# Substitutions in a minibinder against the hydrogen peroxide-inducible genes activator

The target is the hydrogen peroxide-inducible genes activator from Lachnospiraceae.

Target sequence: MNWNQLQYVLTIVQEKNITKAAQKLYLSQPSLSMSLKNLEEELGVEIFERKKGVLELTYAGELFCHWAEDSLRSKQILSDQLSDISSNARHKIRLGISPHRSLILLPDVLTDFYKTADNCDLQIVEEPTYLLREMLEDDQLDLIIDVPHPDTINYQSELVAREQILLAAPKAMDKQLQKNLTLDGSLRLTADLKAPFILLTEKQIIGQISQRIFETSNFRPLTSITCSNIDTALTLVARGLGICFAPEVFVWQERFADHISYYPINNYRDTRQICLVYRKNHYLNQHLLLLLDIFRRKIPSLYQH

Starting binder, the first template: MIPTFEEAEKVFDRVAKEHGIDPDSLEITLLVVDEGDRTKLPLTIWYKGKRYDIHAYTLEEFEEKVNEVLSQ

A model of the two together, with the target as the first chain:
């Protein structure tokens, strides 16, 4: 049994198709199939079975895959430890972050990081929370910057900031919105608010928040546009097409400063956490430790206004 | 008799502290909603990997339900 065979099995599971797995591994299908058969003969068990033409894991296959994942992770930890000893090692950090947070948080952090880091490649993956979480769970990422991971046993979720959700409205609507405005500058979401809304899909945290507000309140927007990208939504707000829910970090973006007013939501508290999220038993090499330290220093200051 | 948002926040913060929890460490969504004839206090809490959705109409009911979640 060799390390390549562990990866071959895990790739077959991921693709659910031997031909596609062979393509991804740059192997012929007969070569991959023969390697699998040789492994099963050595182990004395079948890892896969066919049920109605569909390739599925056996119980033995499930045990093997769990062990294979742990073994490949342990091997990677050793490789990382040995690389920290070698002065010529080239490290790679795989960072997951939402697109809007990437644009706002990363430039200053990475500028500081590369002042001292050498021999480190950084891969930035920009996806919604559910995909970033899947990638972290599949060991495709080393770190994500996101809401806390629900599994507190296997994952560290280190709080670095809290982010409020605001209403973003065209500045042209400021006078119209005065009747919904409280003395402290927050906006009431009451039935007399007659403005169209630009909503995000429920696959995104912002979309989920808006849906919960609508489900639990007497507020229903007059009309709506639905999109999947907060930058698109804010651009439409800037053109006067409606109001959207937006993370507070957008208050600091200059490109909207002349066209959008941001309002706190009245009688609303959302303690959305921004966390550094990583697997608890993940080896934190010296470059990752440096990056984490810079995040710990810079992210809180962006949210303290 | 009619709960305010500030009173609901104070109750939540106090109950969390009584459980030994920093209230700012909990991921929550708290609203105060005027239904015309009464005021509703909907709260979502993510606690120990689970989502809890509670609804209350009085501060006493709100406190009881928050305690129930944080006692899990």
């Amino acid at each position: 049994m060799n390390w390549n065979q562990l990866q071959y099995v895990l790739t077959i599971v991921q693709e659910k198709n031997i031909t596609k797995a062979a393509q991804k591994l740059y192997l012929s299908q007969p070569s991959l199939s023969m390697s699998l058969k040789n492994l099963e003969e050595e182990l004395g068990v079948e890892i896969f079975e066919r049920k109605k033409g569909v390739l599925e894991l056996t119980y033995a296959g499930e045990l093997f895959c769990h062990w294979a994942e742990d073994s490949l992770r342990s091997k990677q930890i050793l490789s990382d430890q040995l690389s920290d000893i070698s002065s010529n090692a080239r490290h790679k950090i795989r960072l997951g972050i939402s697109p809007h947070r990437s644009l706002i948080l990363l430039p200053d952090v990475l500028t500081d990081f590369y002042k001292t880091a050498d021999n480190c490649d950084l891969q930035i993956v920009e996806e919604p929370t559910y995909l970033l979480r899947e990638m972290l769970e599949d060991d495709q990422l080393d770190l994500i910057i996101d809401v806390p991971h629900p599994d507190t046993i296997n994952y560290q979720s280190e709080l670095v900031a809290r982010e409020q959700i605001l209403l973003a409205a065209p500045k042209a609507m400021d006078k119209q919105l005065q009747k919904n405005l409280t003395l402290d500058g927050s906006l009431r979401l009451t039935a007399d608010l007659k403005a169209p809304f630009i909503l995000l899909t429920e696959k995104q945290i912002i979309g989920q928040i808006s849906q919960r507000i609508f489900e639990t309140s007497n507020f229903r927007p007059l009309t709506s546009i639905t999109c999947s990208n907060i930058d698109t939504a804010l651009t439409l707000v800037a053109r006067g097409l409606g109001i959207c829910f937006a993370p507070e970090v957008f208050v600091w973006q200059e490109r909207f400063a002349d066209h959008i007013s941001y309002y706190p939501i009245n009688n609303y508290r959302d303690t959305r956490q921004i966390c550094l999220v990583y697997r608890k038993n993940h080896y934190l090499n010296q470059h990752l430790l440096l990056l984490l330290d810079i995040f710990r220093r810079k992210i809180p200051s962006l949210y303290q206004h | 008799m009619i709960p305010t948002f500030e009173e609901a926040e104070k109750v939540f913060d106090r109950v969390a502290k009584e459980h030994g929890i920093d209230p700012d460490s909990l991921e929550i969504t708290l609203l105060v909603v005027d239904e015309g004839d009464r005021t509703k206090l909907p709260l979502t809490i993510w606690y120990k990997g689970k989502r809890y959705d509670i609804h209350a109409y009085t501060l006493e009911e709100f406190e009881e339900k928050v305690n129930e979640v944080l006692s899990q």

The structures and binding effects described here are predicted, not measured, and may be mistaken.

## Tryptophan in place of Pro23, aspartate in place of Thr44

The binder's loop residue Pro23 grazes target Arg269, while Thr44, on its second strand, packs against and hydrogen-bonds to target Arg212. With both substitutions, predicted affinity falls, and the template is kept. The candidate has no reliable pose. Aspartate might seem a natural partner for arginine, but it suits strands less well than threonine; the bulky tryptophan could equally be responsible.

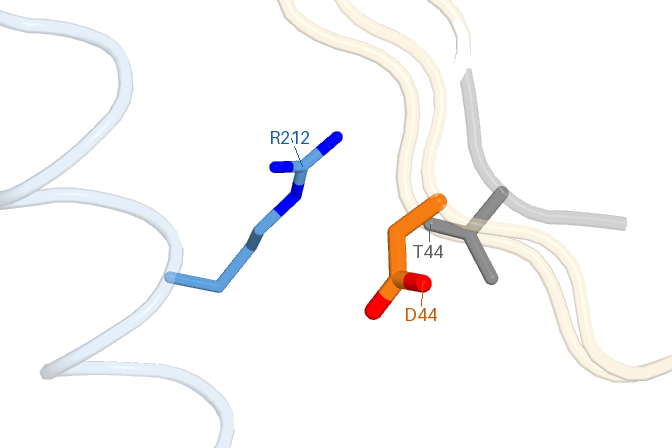
Aspartate (orange, new) in place of Thr44 (gray, old), beside target Arg212 (blue). In every panel, a dashed line is a polar contact in that particular model; the text goes by what most predictions agree on, which may be fewer bonds.

## Glutamine in place of both Glu9 and Leu43

Glu9, on the binder's first helix, forms a salt bridge with target Arg269, and the backbone of Leu43 hydrogen-bonds to target Arg212. Predicted affinity falls for this candidate, which cannot be placed with confidence. Glutamine keeps glutamate's size without its charge, so the missing salt bridge is a plausible cause.

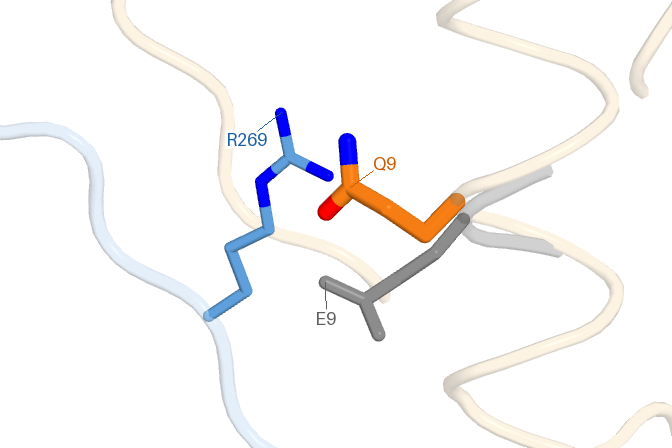
Glutamine in place of Glu9, overlaid on the template's pose near target Arg269.

## Serine in place of Phe5, lysine in place of Asp13

On the same helix, Phe5 rests against target Asn267, Tyr268 and Arg269, and Asp13 pairs with that arginine's charge. The substitutions lower predicted affinity and leave the pose uncertain. Serine gives up an aromatic packing surface and lysine probably repels the arginine; either could account for the loss.

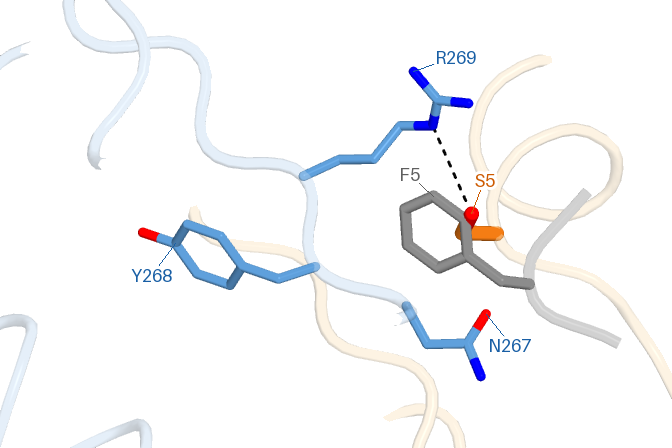
Serine in place of Phe5, with target Asn267, Tyr268 and Arg269.

## Valine in place of Leu26, methionine in place of Leu31

The binder's loop residue Leu26 brushes target Thr271 and Gln273, while Leu31, on the first strand, lies against target Ile213 and Tyr268. Predicted affinity rises, and the candidate becomes the template. Val26 remains peripheral, but Met31 also reaches target Thr216. Its flexible, nonpolar chain may fit this patch better, offsetting the loss of the polar links from binder Thr44 and Asp53 to target Arg212.

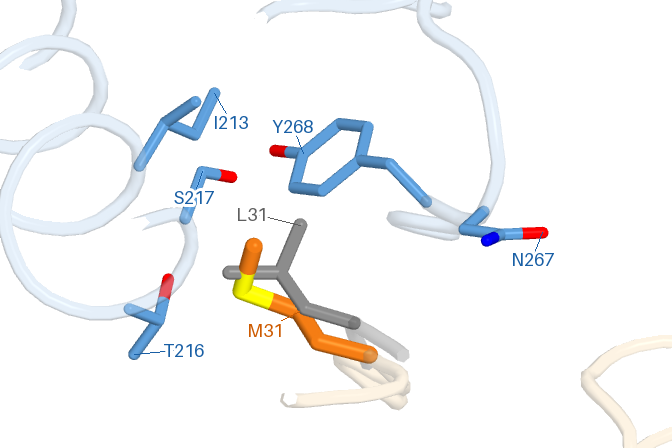
Methionine in place of Leu31, among target Ile213, Thr216 and Tyr268.

## Glutamine in place of Glu27, phenylalanine in place of Leu30

Binder Glu27 leans on target Gln273 from a loop, and Leu30 pairs backbone to backbone with target Arg269. Here predicted affinity falls sharply, and no dependable pose emerges. Phenylalanine can make the same backbone bond, but its ring may crowd the pairing. The lost charge at position 27 could also matter.

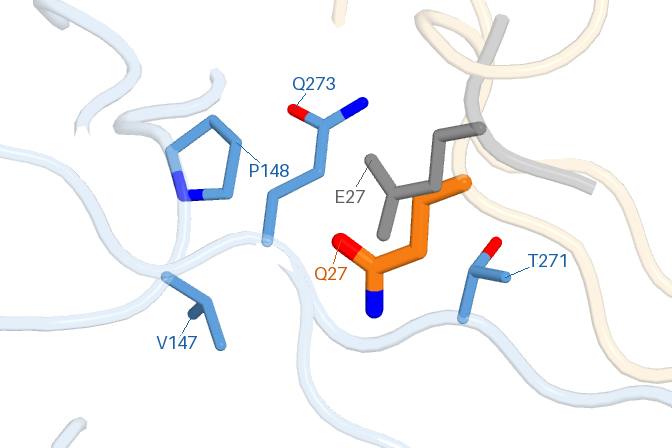
Glutamine in place of Glu27, near target Thr271 and Gln273.

## Tyrosine in place of Met31, leucine in place of Val32

Binder Met31 covers target Ile213, Thr216 and Tyr268, and its neighbor Val32 touches target Asn267. The result is a large fall in predicted affinity, without a trustworthy pose. A rigid ring may not fit where methionine can bend, although this candidate alone cannot separate the two substitutions.

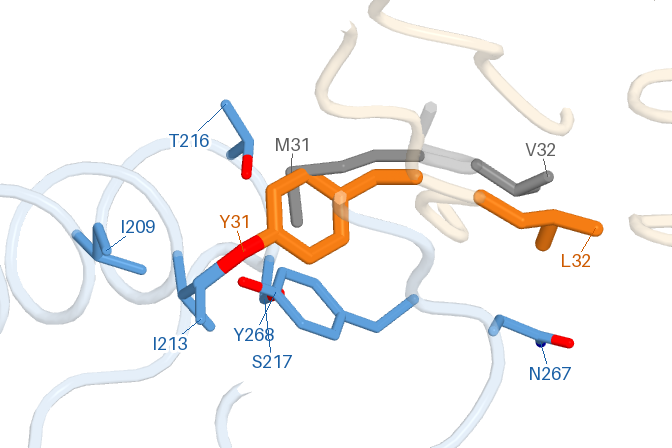
Tyrosine in place of Met31 and leucine in place of Val32, with target Ile213, Thr216, Asn267 and Tyr268.

## Lysine in place of Ile2, alanine in place of Pro42

In the current template, neither Ile2, near the amino terminus, nor Pro42, on the second strand, touches the target consistently. Predicted affinity rises, and both substitutions are carried forward. Lys2 makes no steady contact and Ala42 only skims target Thr216, but binder Lys40 gains a hydrogen bond to that threonine's backbone. Removing proline's constraint may let the strand settle more favorably.

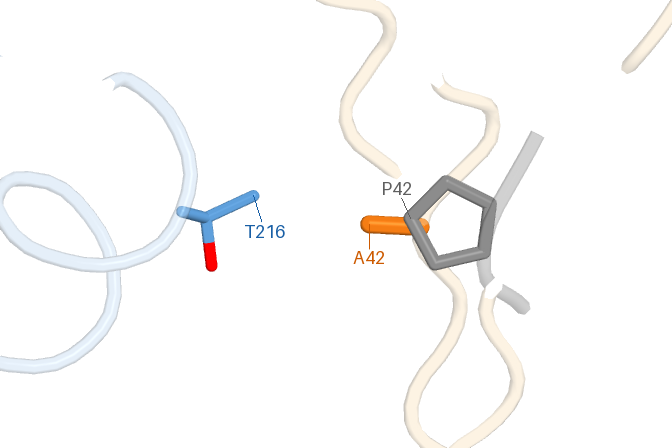
Alanine in place of Pro42, beside target Thr216.

## Glycine in place of Ser25, leucine in place of Val32

The backbone of binder Ser25 hydrogen-bonds to target Gln273, while Val32 meets target Asn267 through both packing and backbone pairing. This combination raises predicted affinity and becomes the template. Leu32 keeps valine's contacts and Gly25 lightly touches target Arg162 and Gln273, so the contacts do not explain the gain. Since leucine is tolerated here, tyrosine at position 31 is the likelier cause of the earlier fall.

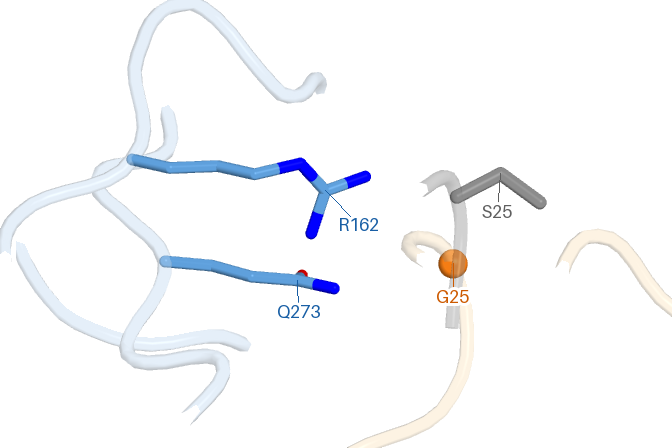
Glycine in place of Ser25, near target Arg162 and Gln273.

## Arginine in place of Ile28, isoleucine in place of Leu32

Both binder residues belong to the first strand, where Ile28 packs and pairs its backbone with target Thr271, and Leu32 does likewise with target Asn267. Predicted affinity falls steeply. In a shifted pose, Arg28 loses its backbone bonds and Ile32 its packing. Target Arg269 also exchanges binder Asp13 for Glu6 as a salt-bridge partner. A long, charged side chain at position 28 may unsettle the strand pairing.

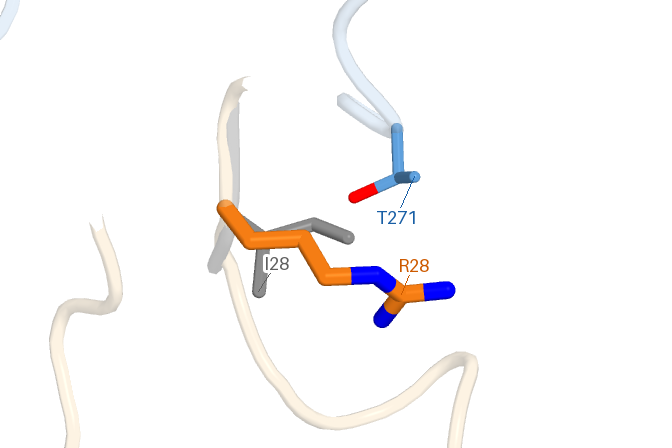
Arginine in place of Ile28 beside target Thr271, with the template overlaid on the new pose.

## Alanine in place of Leu30, threonine in place of Ala42

Binder Leu30 shares a backbone hydrogen bond with target Arg269, and Ala42 just reaches target Thr216. A large drop in predicted affinity follows, with no reliable placement. Alanine favors strands less than leucine and offers less nonpolar surface, which could weaken the pairing, though threonine may contribute too.

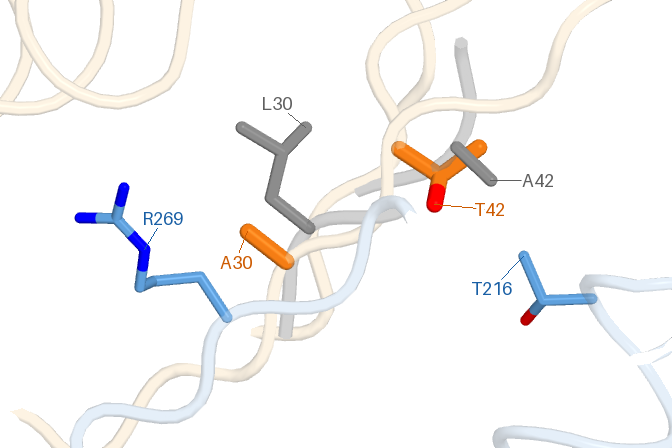
Alanine in place of Leu30 and threonine in place of Ala42, with target Thr216 and Arg269.

## Serine in place of Gly25, leucine in place of Met31

This candidate restores two starting residues. Binder Gly25 has only glancing contact with target Arg162 and Gln273, whereas Met31 sits against target Ile213, Thr216 and Tyr268. Predicted affinity falls. Ser25 regains its backbone bond and Leu31 touches the same residues as methionine, but binder Val26 loses a backbone bond to target Thr271, and binder Trp46 leaves target Arg212. Any advantage of glycine or methionine may therefore lie in how the surrounding binder is seated.

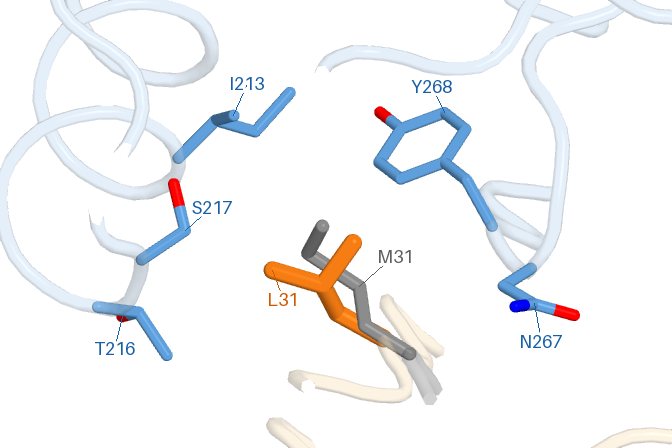
Leucine in place of Met31, among target Ile213, Thr216 and Tyr268.

## Valine in place of Ile21, serine in place of Thr29

The binder's loop residue Ile21 has no lasting target contact, but Thr29, on the first strand, hydrogen-bonds to target Arg212 and Asp270 and rests on Tyr268. Each substitution removes just one carbon, yet predicted affinity falls markedly. Ser29 retains only faint contact, the pose moves, and binder Asp13 loses its salt bridge to target Arg269. Threonine's methyl group probably supplies packing and helps orient the hydroxyl.

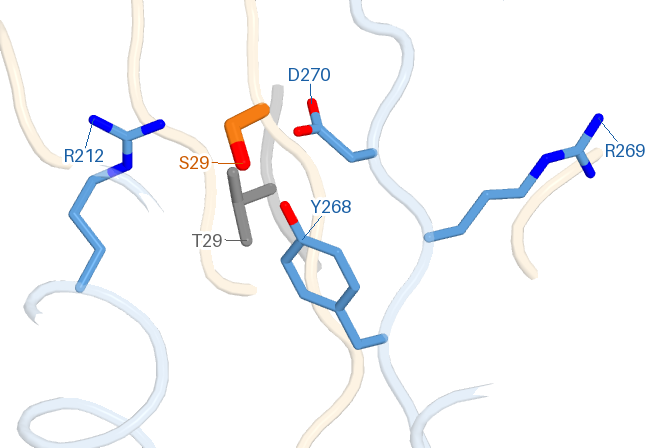
Serine in place of Thr29, with target Arg212, Tyr268 and Asp270.

## Tryptophan in place of both Met31 and Thr44

Binder Met31 occupies the patch formed by target Ile213, Thr216 and Tyr268, and Thr44 abuts target Arg212. Predicted affinity falls far below the template's. Trp31 contacts target Arg212 and Tyr268, abandoning Ile213 and Thr216, while Trp44 extends to target Gln208 and Ile209. The large rings appear to push the binder out of position, and its Asp13 salt bridge again breaks.

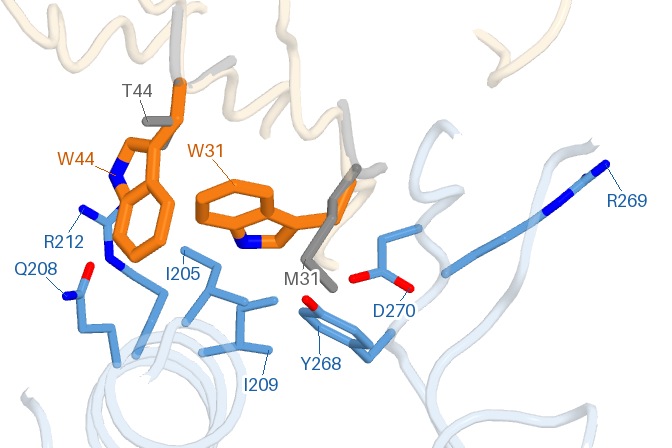
Tryptophan in place of Met31 and Thr44 near target Gln208, Ile209, Arg212 and Tyr268, with the template overlaid on the new pose.

## Proline in place of Glu6, glutamine in place of Ala8

Both positions lie on the binder's first helix, without steady target contact. The candidate shows a rise in predicted affinity and becomes the template. Neither new residue engages the target, but binder Leu30 now packs against target Arg269, while binder Thr29 loses its bond to target Asp270. A small adjustment of the helix is possible, though the contacts leave the cause unclear.

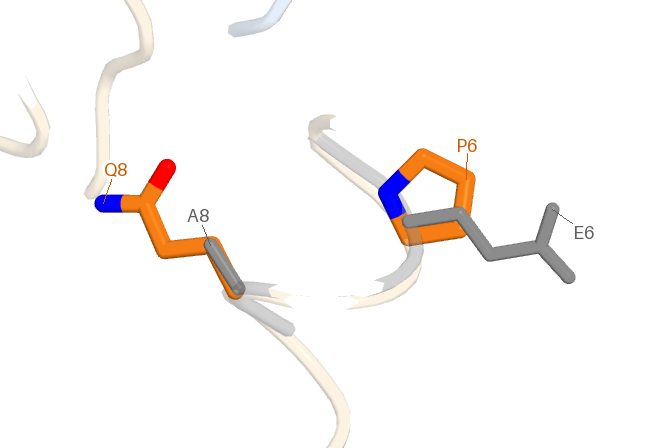
Proline in place of Glu6 and glutamine in place of Ala8, with no target residue close enough to draw.

## Arginine in place of Glu9, serine in place of Arg51

Binder Glu9 forms a salt bridge with target Arg269, whereas Arg51, on the third strand, sits near the like charge of target Arg212. Predicted affinity falls heavily, and the pose is unresolved. Any relief from removing Arg51 is probably outweighed by turning attraction into repulsion at position 9, consistent with the earlier fall when glutamine occupies that position.

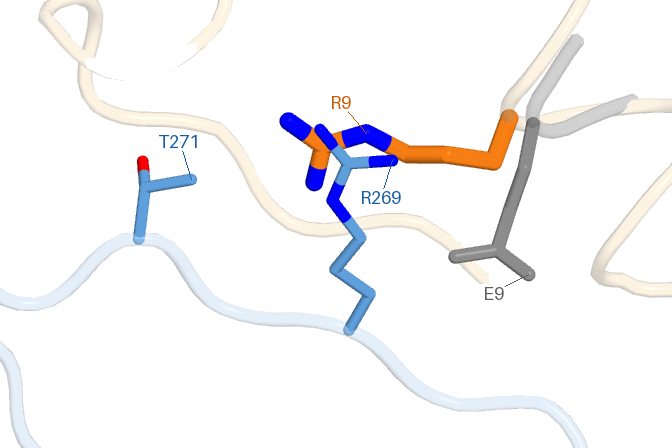
Arginine in place of Glu9, overlaid on the template's pose near target Arg269 and Thr271.

## The resulting design and what the target favors

The best design carries Lys2, Pro6, Gln8, Gly25, Val26, Met31, Leu32 and Ala42. Its predicted affinity is far above that of the start, and its interface is modelled with confidence.

Final sequence: MKPTFPEQEKVFDRVAKEHGIDPDGVEITLMLVDEGDRTKLALTIWYKGKRYDIHAYTLEEFEEKVNEVLSQ

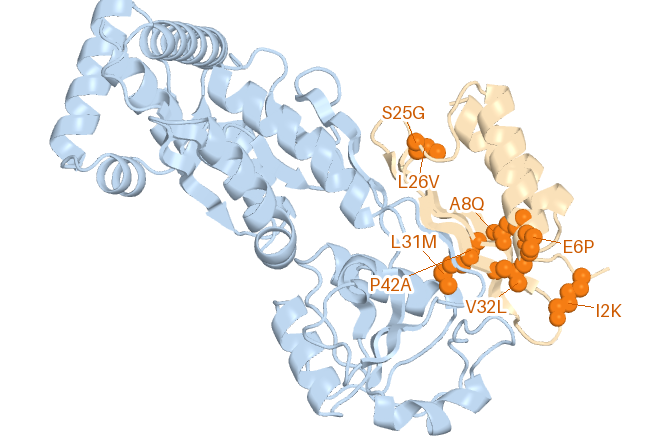
The final complex, with the target pale blue, the binder pale orange and the substituted side chains as orange spheres.

The predictions favor a binder strand whose backbone, at positions 28, 30 and 32, pairs with target Thr271, Arg269 and Asn267. Because substitutions come in pairs, individual side-chain preferences remain inferences. Those positions do best with isoleucine, leucine and leucine, all medium-sized and aliphatic. Between them, Thr29 offers a hydroxyl to target Arg212 and packing to Tyr268, and flexible Met31 fits against target Ile213, Thr216 and Tyr268.

Around target Arg269, the models favor an aromatic Phe5 and acidic Glu9, Asp13 and Asp24 on the binder. The target helix bearing Arg212 and Thr216 is met by binder Val33, Lys40, Thr44 and Trp46, and small residues at binder positions 25 and 42 accompany predicted gains.

The predictions argue against removing or reversing the negative charges facing target Arg269, placing arginine at binder position 28, trimming the side chains at 29 or 30, and introducing bulky rings at 30, 31 or 44.